The surface this binder covers on octanoyltransferase is made of a stretch of helix, a strand and the loops nearby, with hydrophobic side chains lying among charged ones.

The target sequence: MERSECLFSNSFLSCFSSFNLVPYAAAISSMASVVDQILNRHHNSVLWFLEHDHLYTAGASANSSDLIANPQAPIFTTDRGGKYTYHGPGQLIVYMMLDLKALYHNQPDIKKFVSDMCEWLIASLKEVGAHCITDEENIGIWCFDETQNKKKIASIGLKLKKWVTYHGVAINISPDLSKFNFIKPCGLSSHSISSLEALGHNIDISKLRSILIKNFLIMFNIND

The starting minibinder, 63 residues long: MTKEDKLDEIVEKLFSKYLSEHHPGKISASSLDEAEKMIDEKFEGDEEFKKIAKEEIKKVLNL

Co-folded model of the target and the binder:
């Protein structure tokens, strides 16, 4: 992984963080390489923490009508599920290359994994004071603003290849939310997107990353 | 392509559909029906494996 530091490693999981903005094409290449290594039993599961410079992605179900205006930034077509989304500074990306057979002791369960992942995110956000929920109609992690409007704080978009996940989650710490005005993010109005900062939670990205790693180890019973 | 590879492809499609559907923690009945149709098509002529594959799909969906 490009210009990264290892924050945690044992026989079950390795966690890396990149200290510079990572080019999207380099991230896609690195994920593909890590997934192949996991499938060939040459690597364990990986969490990769990073930020991208300003860019947009069009997922497998994106409609051209979801691009409202030219954002003056790169647009990438990607194989992840979903529609359009935005990435940029202040949004913490967690790419998740997880060997689900290993993580669940050869009894992997799609429903349990998605539930455990959402619980992991909710527990981590609660530690920074954000009381969030899942939504029955829209995948993601949602919190309420001061006027009781439901706002998406974290976006979830993964794929599975032979029981190894890739892509991941994007957590809005303090991104420029106006960048969402150029798209219908995942088919939703851009006004349904917010950030921890906009909801009054000022958190350092390195602190949230540490909380996320800790709670991941607890949720998935990974001891070291 | 092996039978295991073909089953993995079905699971991969279920995973993507589960993440795109609006009911986290629950798979729709139409998604299960679609997976069983795919099993019937991909494993035509092997009735014993069709049964094994349908049971495996129920396990990965916690049914």
């Amino acid at each position: 992984m490009e210009r990264s530091e290892c924050l945690f490693s044992n026989s079950f999981l390795s966690c890396f963080s990149s200290f510079n903005l990572v080019p999207y094409a380099a991230a896609i290449s690195s994920m593909a390489s890590v997934v192949d290594q996991i499938l060939n039993r040459h690597h364990n599961s990986v969490l990769w923490f990073l930020e991208h410079d300003h860019l947009y992605t069009a997922g497998a179900s994106a409609n051209s009508s979801d691009l409202i205006a030219n954002p003056q930034a790169p647009i990438f077509t990607t194989d992840r599920g979903g529609k359009y989304t935005y990435h940029g500074p202040g949004q913490l990306i967690v790419y998740m290359m997880l060997d689900l057979k290993a993580l669940y002791h050869n009894q992997p369960d799609i429903k349990k994994f998605v539930s455990d992942m959402c619980e992991w995110l909710i527990a981590s956000l609660k530690e920074v004071g954000a009381h969030c929920i899942t939504d029955e109609e829209n995948i993601g992690i949602w919190c309420f603003d001061e006027t009781q409007n439901k706002k998406k704080i974290a976006s979830i978009g993964l794929k599975l290849k032979k029981w190894v996940t890739y892509h991941g989650v994007a957590i809005n710490i303090s991104p420029d939310l106006s960048k969402f005005n150029f798209i219908k993010p995942c088919g939703l109005s851009s006004h349904s997107i917010s950030s921890l900062e906009a909801l009054g939670h000022n958190i350092d990205i390195s602190k949230l990353r540490s909380i996320l790693i800790k709670n991941f180890l607890i949720m998935f019973n990974i001891n070291d | 392509m092996t039978k295991e590879d073909k089953l993995d492809e079905i699971v991969e499609k279920l995973f993507s559909k589960y993440l795109s559907e609006h009911h986290p923690g629950k798979i729709s009945a139409s998604s299960l029906d679609e997976a069983e149709k795919m099993i019937d098509e991909k494993f035509e002529g092997d009735e014993e494996f069709k049964k094994i594959a349908k049971e495996e799909i129920k396990k990965v969906l916690n049914l």

Every structure and outcome here reflects a computed view of the interface, with nothing measured at the bench. At the start, the binder's first helix lay across this surface, joined by the following loop and the end of its third helix. Each design was compared with the best one so far, the parent sequence.

## Design 1

With arginine in place of Glu12, threonine in place of Tyr18 and phenylalanine in place of Pro24, the design scored below the parent sequence. In the first helix, Arg12 still touched target Leu160 but lost Lys161 and the hydrogen bond to the Lys162 backbone, while Thr18 traded target Lys111 for Ile110. In the loop, Phe24 found new partners, including target Val114. No single mutation could be blamed.

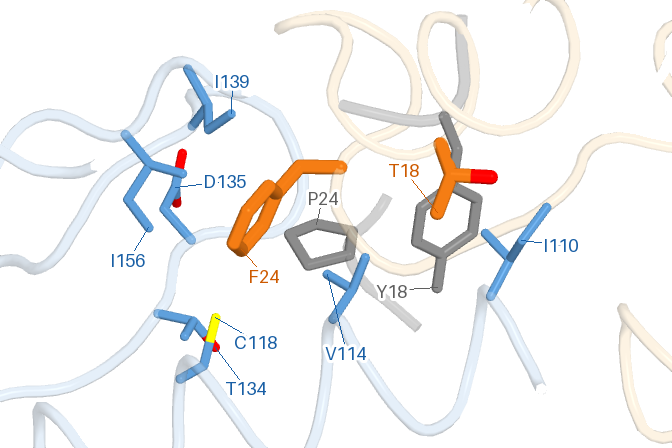
Phenylalanine in place of Pro24 and threonine in place of Tyr18, with old side chains gray, new ones orange, and target residues including Ile110, Val114 and Ile139 blue. In every panel, a dashed line is a polar contact in that particular model; the text counts only contacts that most of the models share.

## Design 2

Tryptophan in place of Tyr18, glutamine in place of Ile27 and aspartate in place of Leu61 were predicted to bind far worse. Tyr18 had rested against target Lys111 and Val114, while the other two only grazed the surface. The binder could not be placed reliably, leaving no new contacts to interpret.

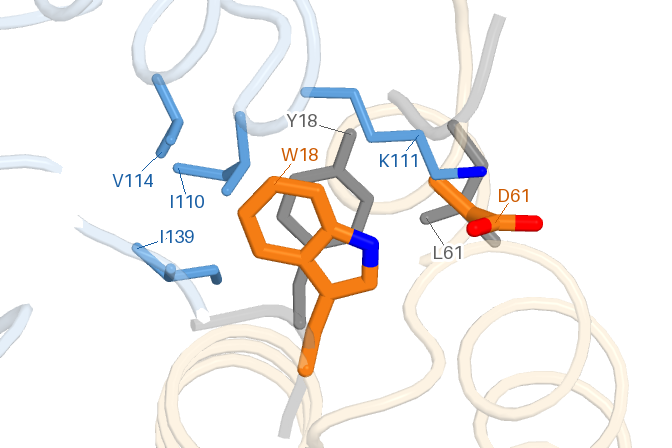
Tryptophan in place of Tyr18 and aspartate in place of Leu61, with target Ile110, Lys111 and Val114.

## Design 3

Threonine in place of Val11 scored below the parent sequence. Both versions of this first-helix residue touched target Trp163. They are similar in shape, so a hydroxyl probably suited the aromatic ring less well than a methyl had.

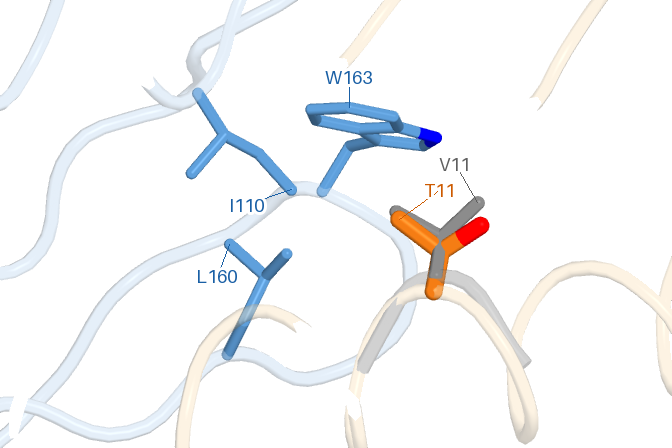
Threonine in place of Val11, with target Ile110, Leu160 and Trp163.

## Design 4

Next came arginine in place of Glu12, methionine in place of Phe15 and methionine in place of Val60, which scored far below the parent sequence. Phe15 had nestled among target Ile110, Phe113 and the strand from Leu158 to Leu160. Losing its ring may have mattered, but no dependable arrangement emerged to show why.

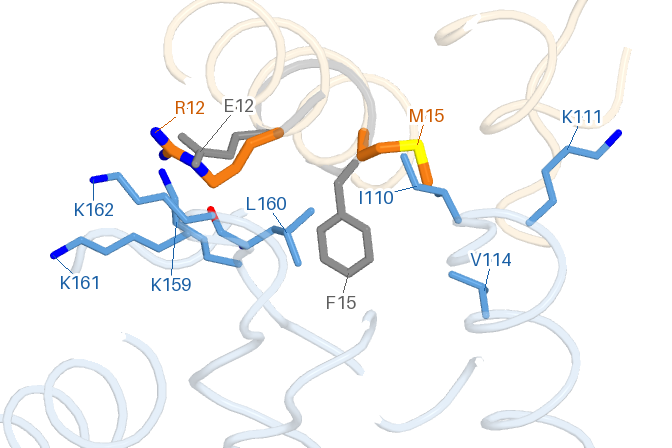
Methionine in place of Phe15 and arginine in place of Glu12, laid onto the earlier pose, with target Ile110, Leu160 and Lys162.

## Design 5

Glycine in place of Val60, in the third helix, was predicted to bind worse. The backbone hydrogen bond with target Ile110 survived, but the contact with Trp163 vanished along with the side chain. In this sequence, apparently, nothing made up for it.

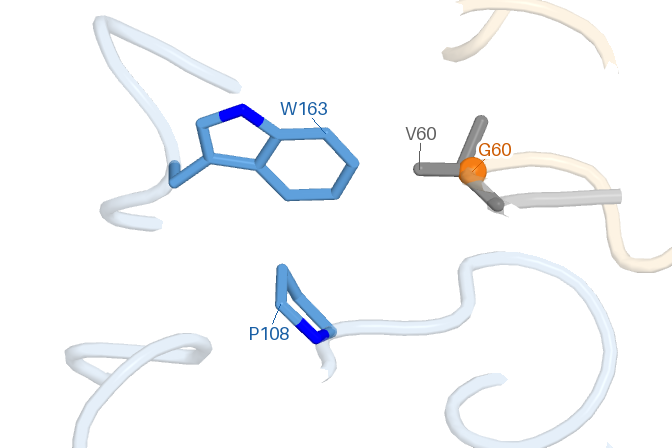
Glycine in place of Val60, with target Pro108 and Trp163.

## Design 6

Leucine in place of Glu12, alanine in place of Gly25 and arginine in place of Lys26 together scored far below the parent sequence. The two loop residues had made little or no contact. Leucine cannot supply glutamate's hydrogen bond to target Lys162, a possible cost, though the new complex was too uncertain to read.

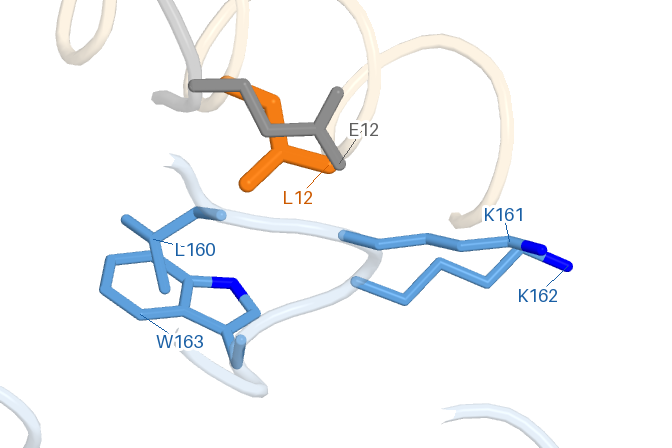
Leucine in place of Glu12, with target Leu160 through Trp163.

## Design 7

This design had phenylalanine in place of Val11, tyrosine in place of Phe15 and lysine in place of His22, and its predicted binding was far worse. It enlarged the residues facing target Trp163 and Ile110, and changed a loop residue whose backbone had bonded to target Glu137. Without a trustworthy structure, crowding remained only a guess.

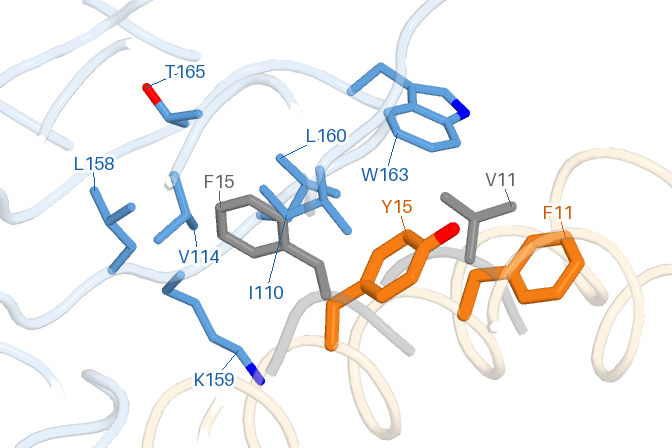
Tyrosine in place of Phe15 and phenylalanine in place of Val11, with target Ile110, Leu160 and Trp163.

## Design 8

On its own, tyrosine in place of Phe15 scored far below the parent sequence. One added hydroxyl left the binder without a convincing placement. The ring's largely hydrophobic surroundings likely offered that group neither room nor a hydrogen-bonding partner.

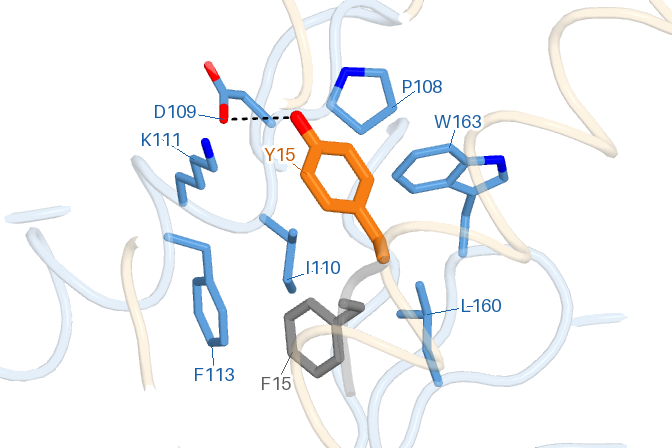
Tyrosine in place of Phe15, with target Ile110, Phe113 and Leu160.

## Design 9

Methionine in place of Phe15, paired with leucine in place of Tyr18, was predicted to bind worse. Met15 kept target Ile110, Phe113 and Leu160 but lost Leu158 and Lys159. Leu18 touched target Ile110 instead of Lys111 and Val114. Taken together, the aliphatic replacements seemed to cover this surface less well than the rings.

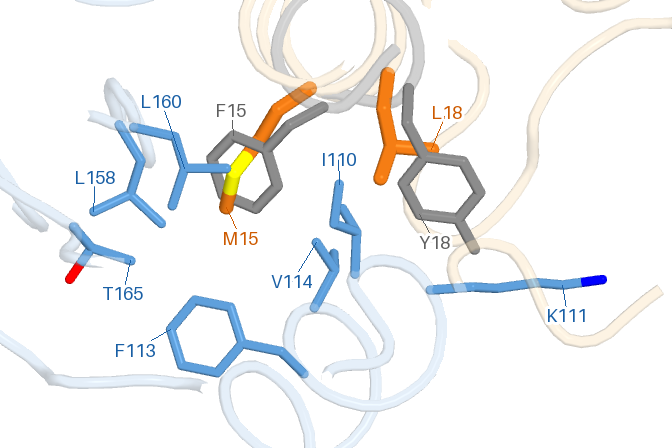
Methionine in place of Phe15 and leucine in place of Tyr18, with target Ile110, Val114 and Leu158.

## Design 10

Combining tryptophan in place of Glu12, tyrosine in place of His22 and asparagine in place of Pro24 gave a design that scored far below the parent sequence. The original residues had met the target's strand and its loop around Glu137. The new placement was unreliable, so the cause stayed open.

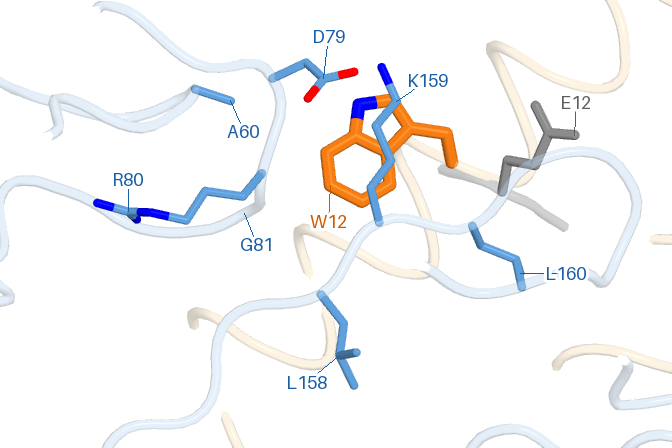
Tryptophan in place of Glu12, with target Arg80, Lys159 and Leu160.

## Design 11

Phenylalanine in place of Leu61 was predicted to bind better. From the third helix, leucine had only brushed target Asp109 and Lys111, whereas the larger ring settled against Ile110. That hydrophobic contact plausibly outweighed the one lost between binder Phe15 and target Phe113. This became the parent sequence.

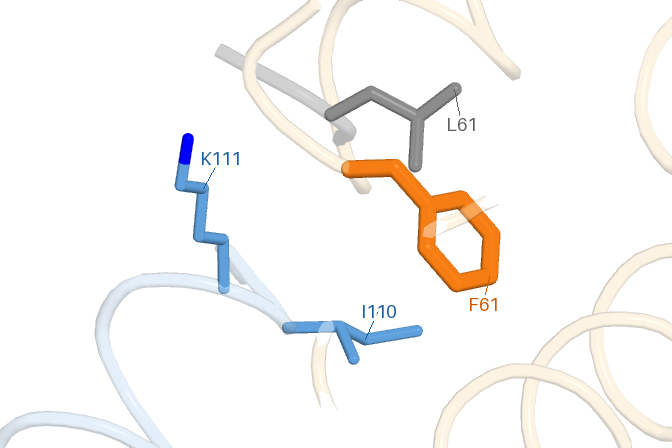
Phenylalanine in place of Leu61, with target Ile110 and Lys111.

## Design 12

With lysine in place of Val11 and aspartate in place of Glu12, the design scored far below the parent sequence. Asp12 preserved glutamate's contacts, but Lys11 hardly reached target Trp163, which also lost a hydrogen bond from binder Asp8. That suggested a charge at position 11 was the problem, though lysine was never tested alone.

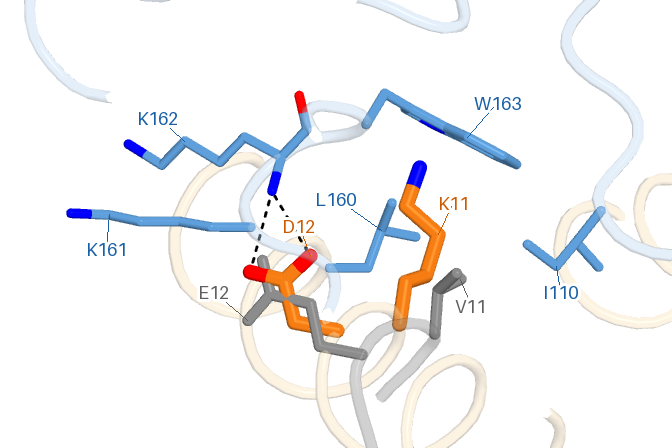
Aspartate in place of Glu12 and lysine in place of Val11, with target Leu160 through Trp163.

## Design 13

Phenylalanine in place of His22 was predicted to bind worse. In this parent sequence, histidine only skimmed target Lys83 and Glu137, and the new ring did no more against Ile139. Binder Pro24 also lost target Asn138. The ring apparently found too little surface to bury itself against.

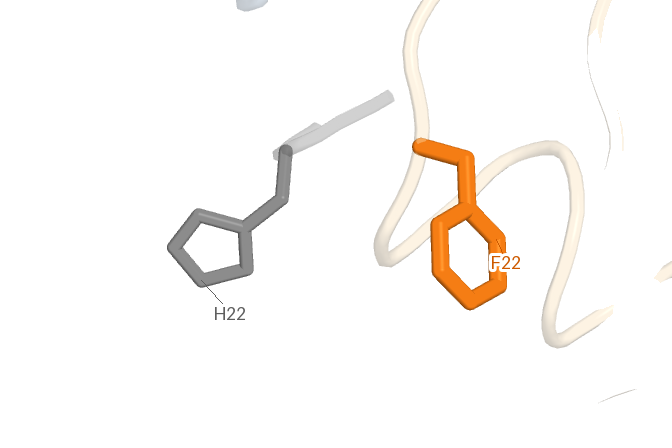
Phenylalanine in place of His22, with the old binder laid onto the new pose.

## Design 14

Phenylalanine in place of His22, arginine in place of His23 and glycine in place of Val60 scored above the parent sequence. Now Phe22 lay against target Val114 and Ile139, and Arg23 formed a salt bridge with Glu137, which histidine had scarcely reached. Gly60 lost target Trp163 but kept its backbone bond with Ile110, and binder Gly25 gained a backbone hydrogen bond to target Lys111.

Two of these mutations had scored lower singly, so perhaps arginine helped seat the loop, although its effect was not isolated. All three were carried forward.

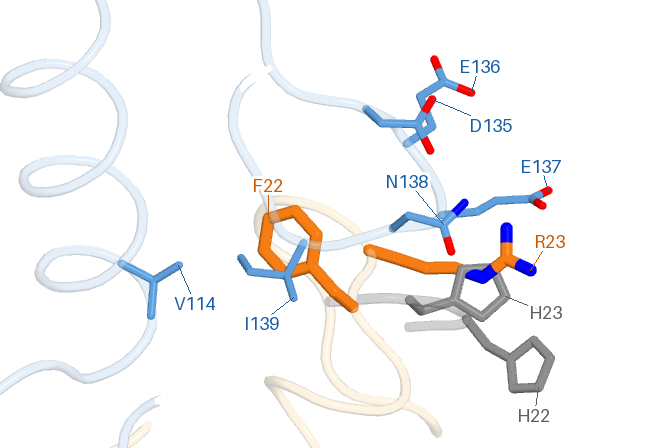
Phenylalanine in place of His22 and arginine in place of His23, with the old binder laid onto the new pose beside target Val114, Glu137 and Ile139.

## Design 15

In the first helix, alanine in place of Asp8 and phenylalanine in place of Leu19 were predicted to bind far worse. Ala8 still touched target Lys162, without the complementary charge. Phe19 added target Ile139 to leucine's contacts, but binder Phe22 lost Val114 and binder Tyr18 lost Lys111. The bulkier ring may have displaced its neighbours.

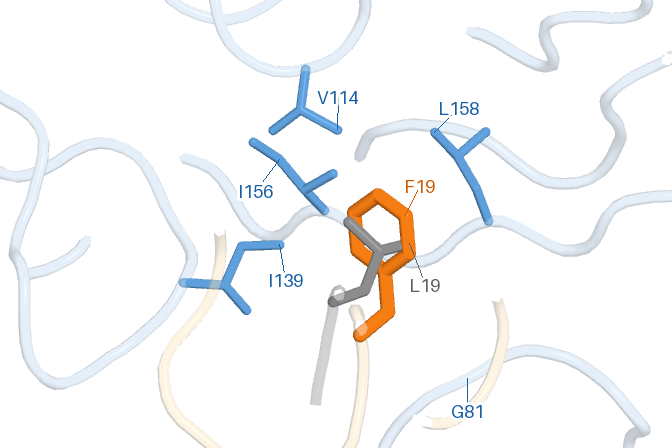
Phenylalanine in place of Leu19, with target Val114, Ile139 and Leu158.

## Design 16

Histidine in place of Phe22, a return to the starting residue, scored far below the parent sequence. This position's contacts with target Val114 and Ile139 disappeared, as did the bond from binder Gly25 to Lys111. Phenylalanine's value thus seemed to depend on context: it helped once it could reach that hydrophobic patch.

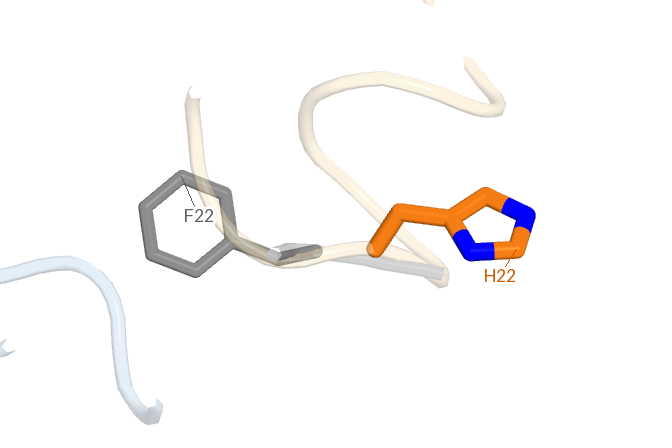
Histidine in place of Phe22, with the old binder laid onto the new pose.

## Design 17

With asparagine in place of Asp40 and arginine in place of Lys59, the design was predicted to bind better. Position 40, in the second helix, stayed off the target, and position 59, in the third, still only grazed target Pro108, so their contacts did not explain the gain. An indirect effect was possible, since binder Glu56 gained a hydrogen bond to target Trp163. Both mutations were kept.

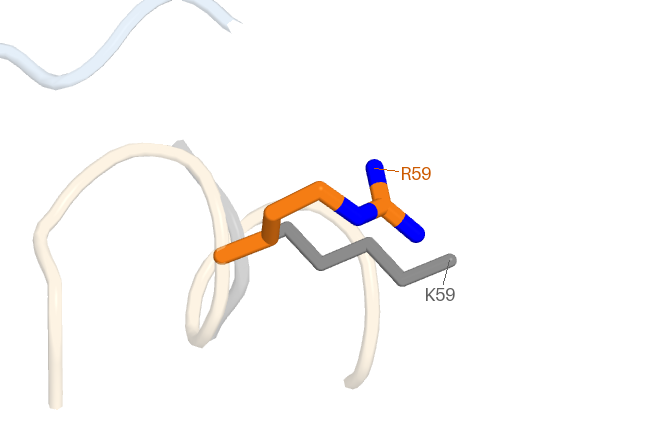
Arginine in place of Lys59 on the binder.

## Design 18

Glutamate in place of Ser20, aspartate in place of Ser28 and threonine in place of Glu56 scored far below the parent sequence. Glu20, in the first helix, newly reached target Gly81, while loop position 28 stayed clear. Thr56 lost the bond to target Trp163, and binder Gly25 and Phe61 lost backbone bonds to Lys111, though Ile27 gained one. The losses may have outweighed the gains.

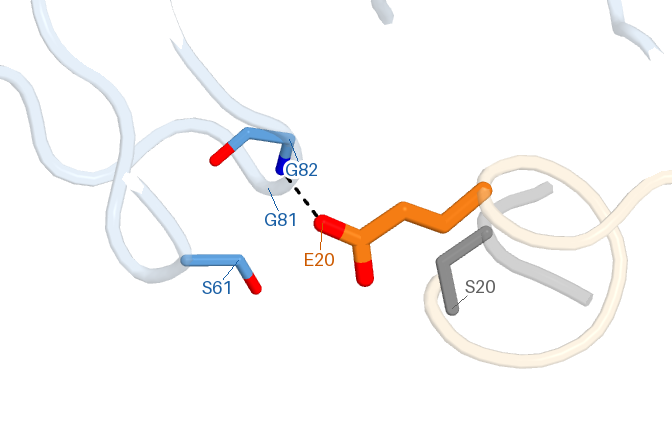
Glutamate in place of Ser20, with target Ser61, Gly81 and Gly82.

## What the predictions favored

The best was Design 17, which carried Phe22, Arg23, Asn40, Arg59, Gly60 and Phe61. It scored far above the start, with a confidently predicted interface.

Its sequence: MTKEDKLDEIVEKLFSKYLSEFRPGKISASSLDEAEKMINEKFEGDEEFKKIAKEEIKRGFNL

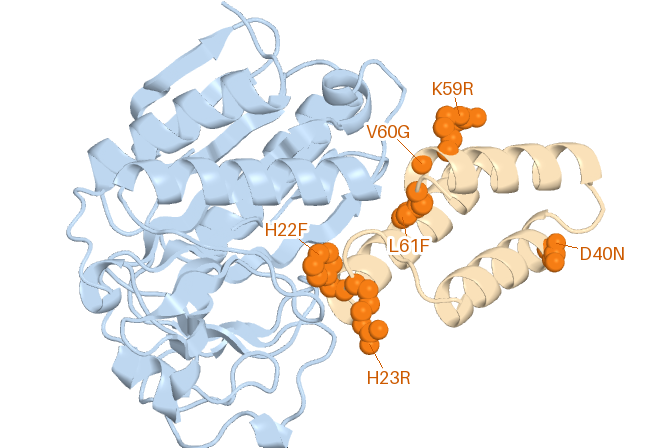
The whole final complex, with the target pale blue, the binder pale orange and side chains that differ from the start as orange spheres.

The predictions favored a hydrophobic face on the binder's first helix: valine at 11 against target Trp163, phenylalanine at 15 between Ile110 and the strand, and tyrosine at 18 and leucine at 19 over Val114. Acidic binder residues at 5, 8 and 12 met target Lys162.

In the binder's loop, they favored phenylalanine at 22 on target Val114 and Ile139, in company with arginine at 23 beside Glu137 and glycine at 60. The third helix did best with phenylalanine at 61 on target Ile110, a backbone hydrogen bond from position 60, and glutamate at 56 reaching Trp163.

They argued against a hydroxyl on the ring at binder position 15, a polar residue at 11, and histidine at 22 once Arg23 and Gly60 were present. Less certainly, because these mutations came only in combinations, they also disfavored extra bulk at 19 and replacing Glu12, Tyr18 or Glu56.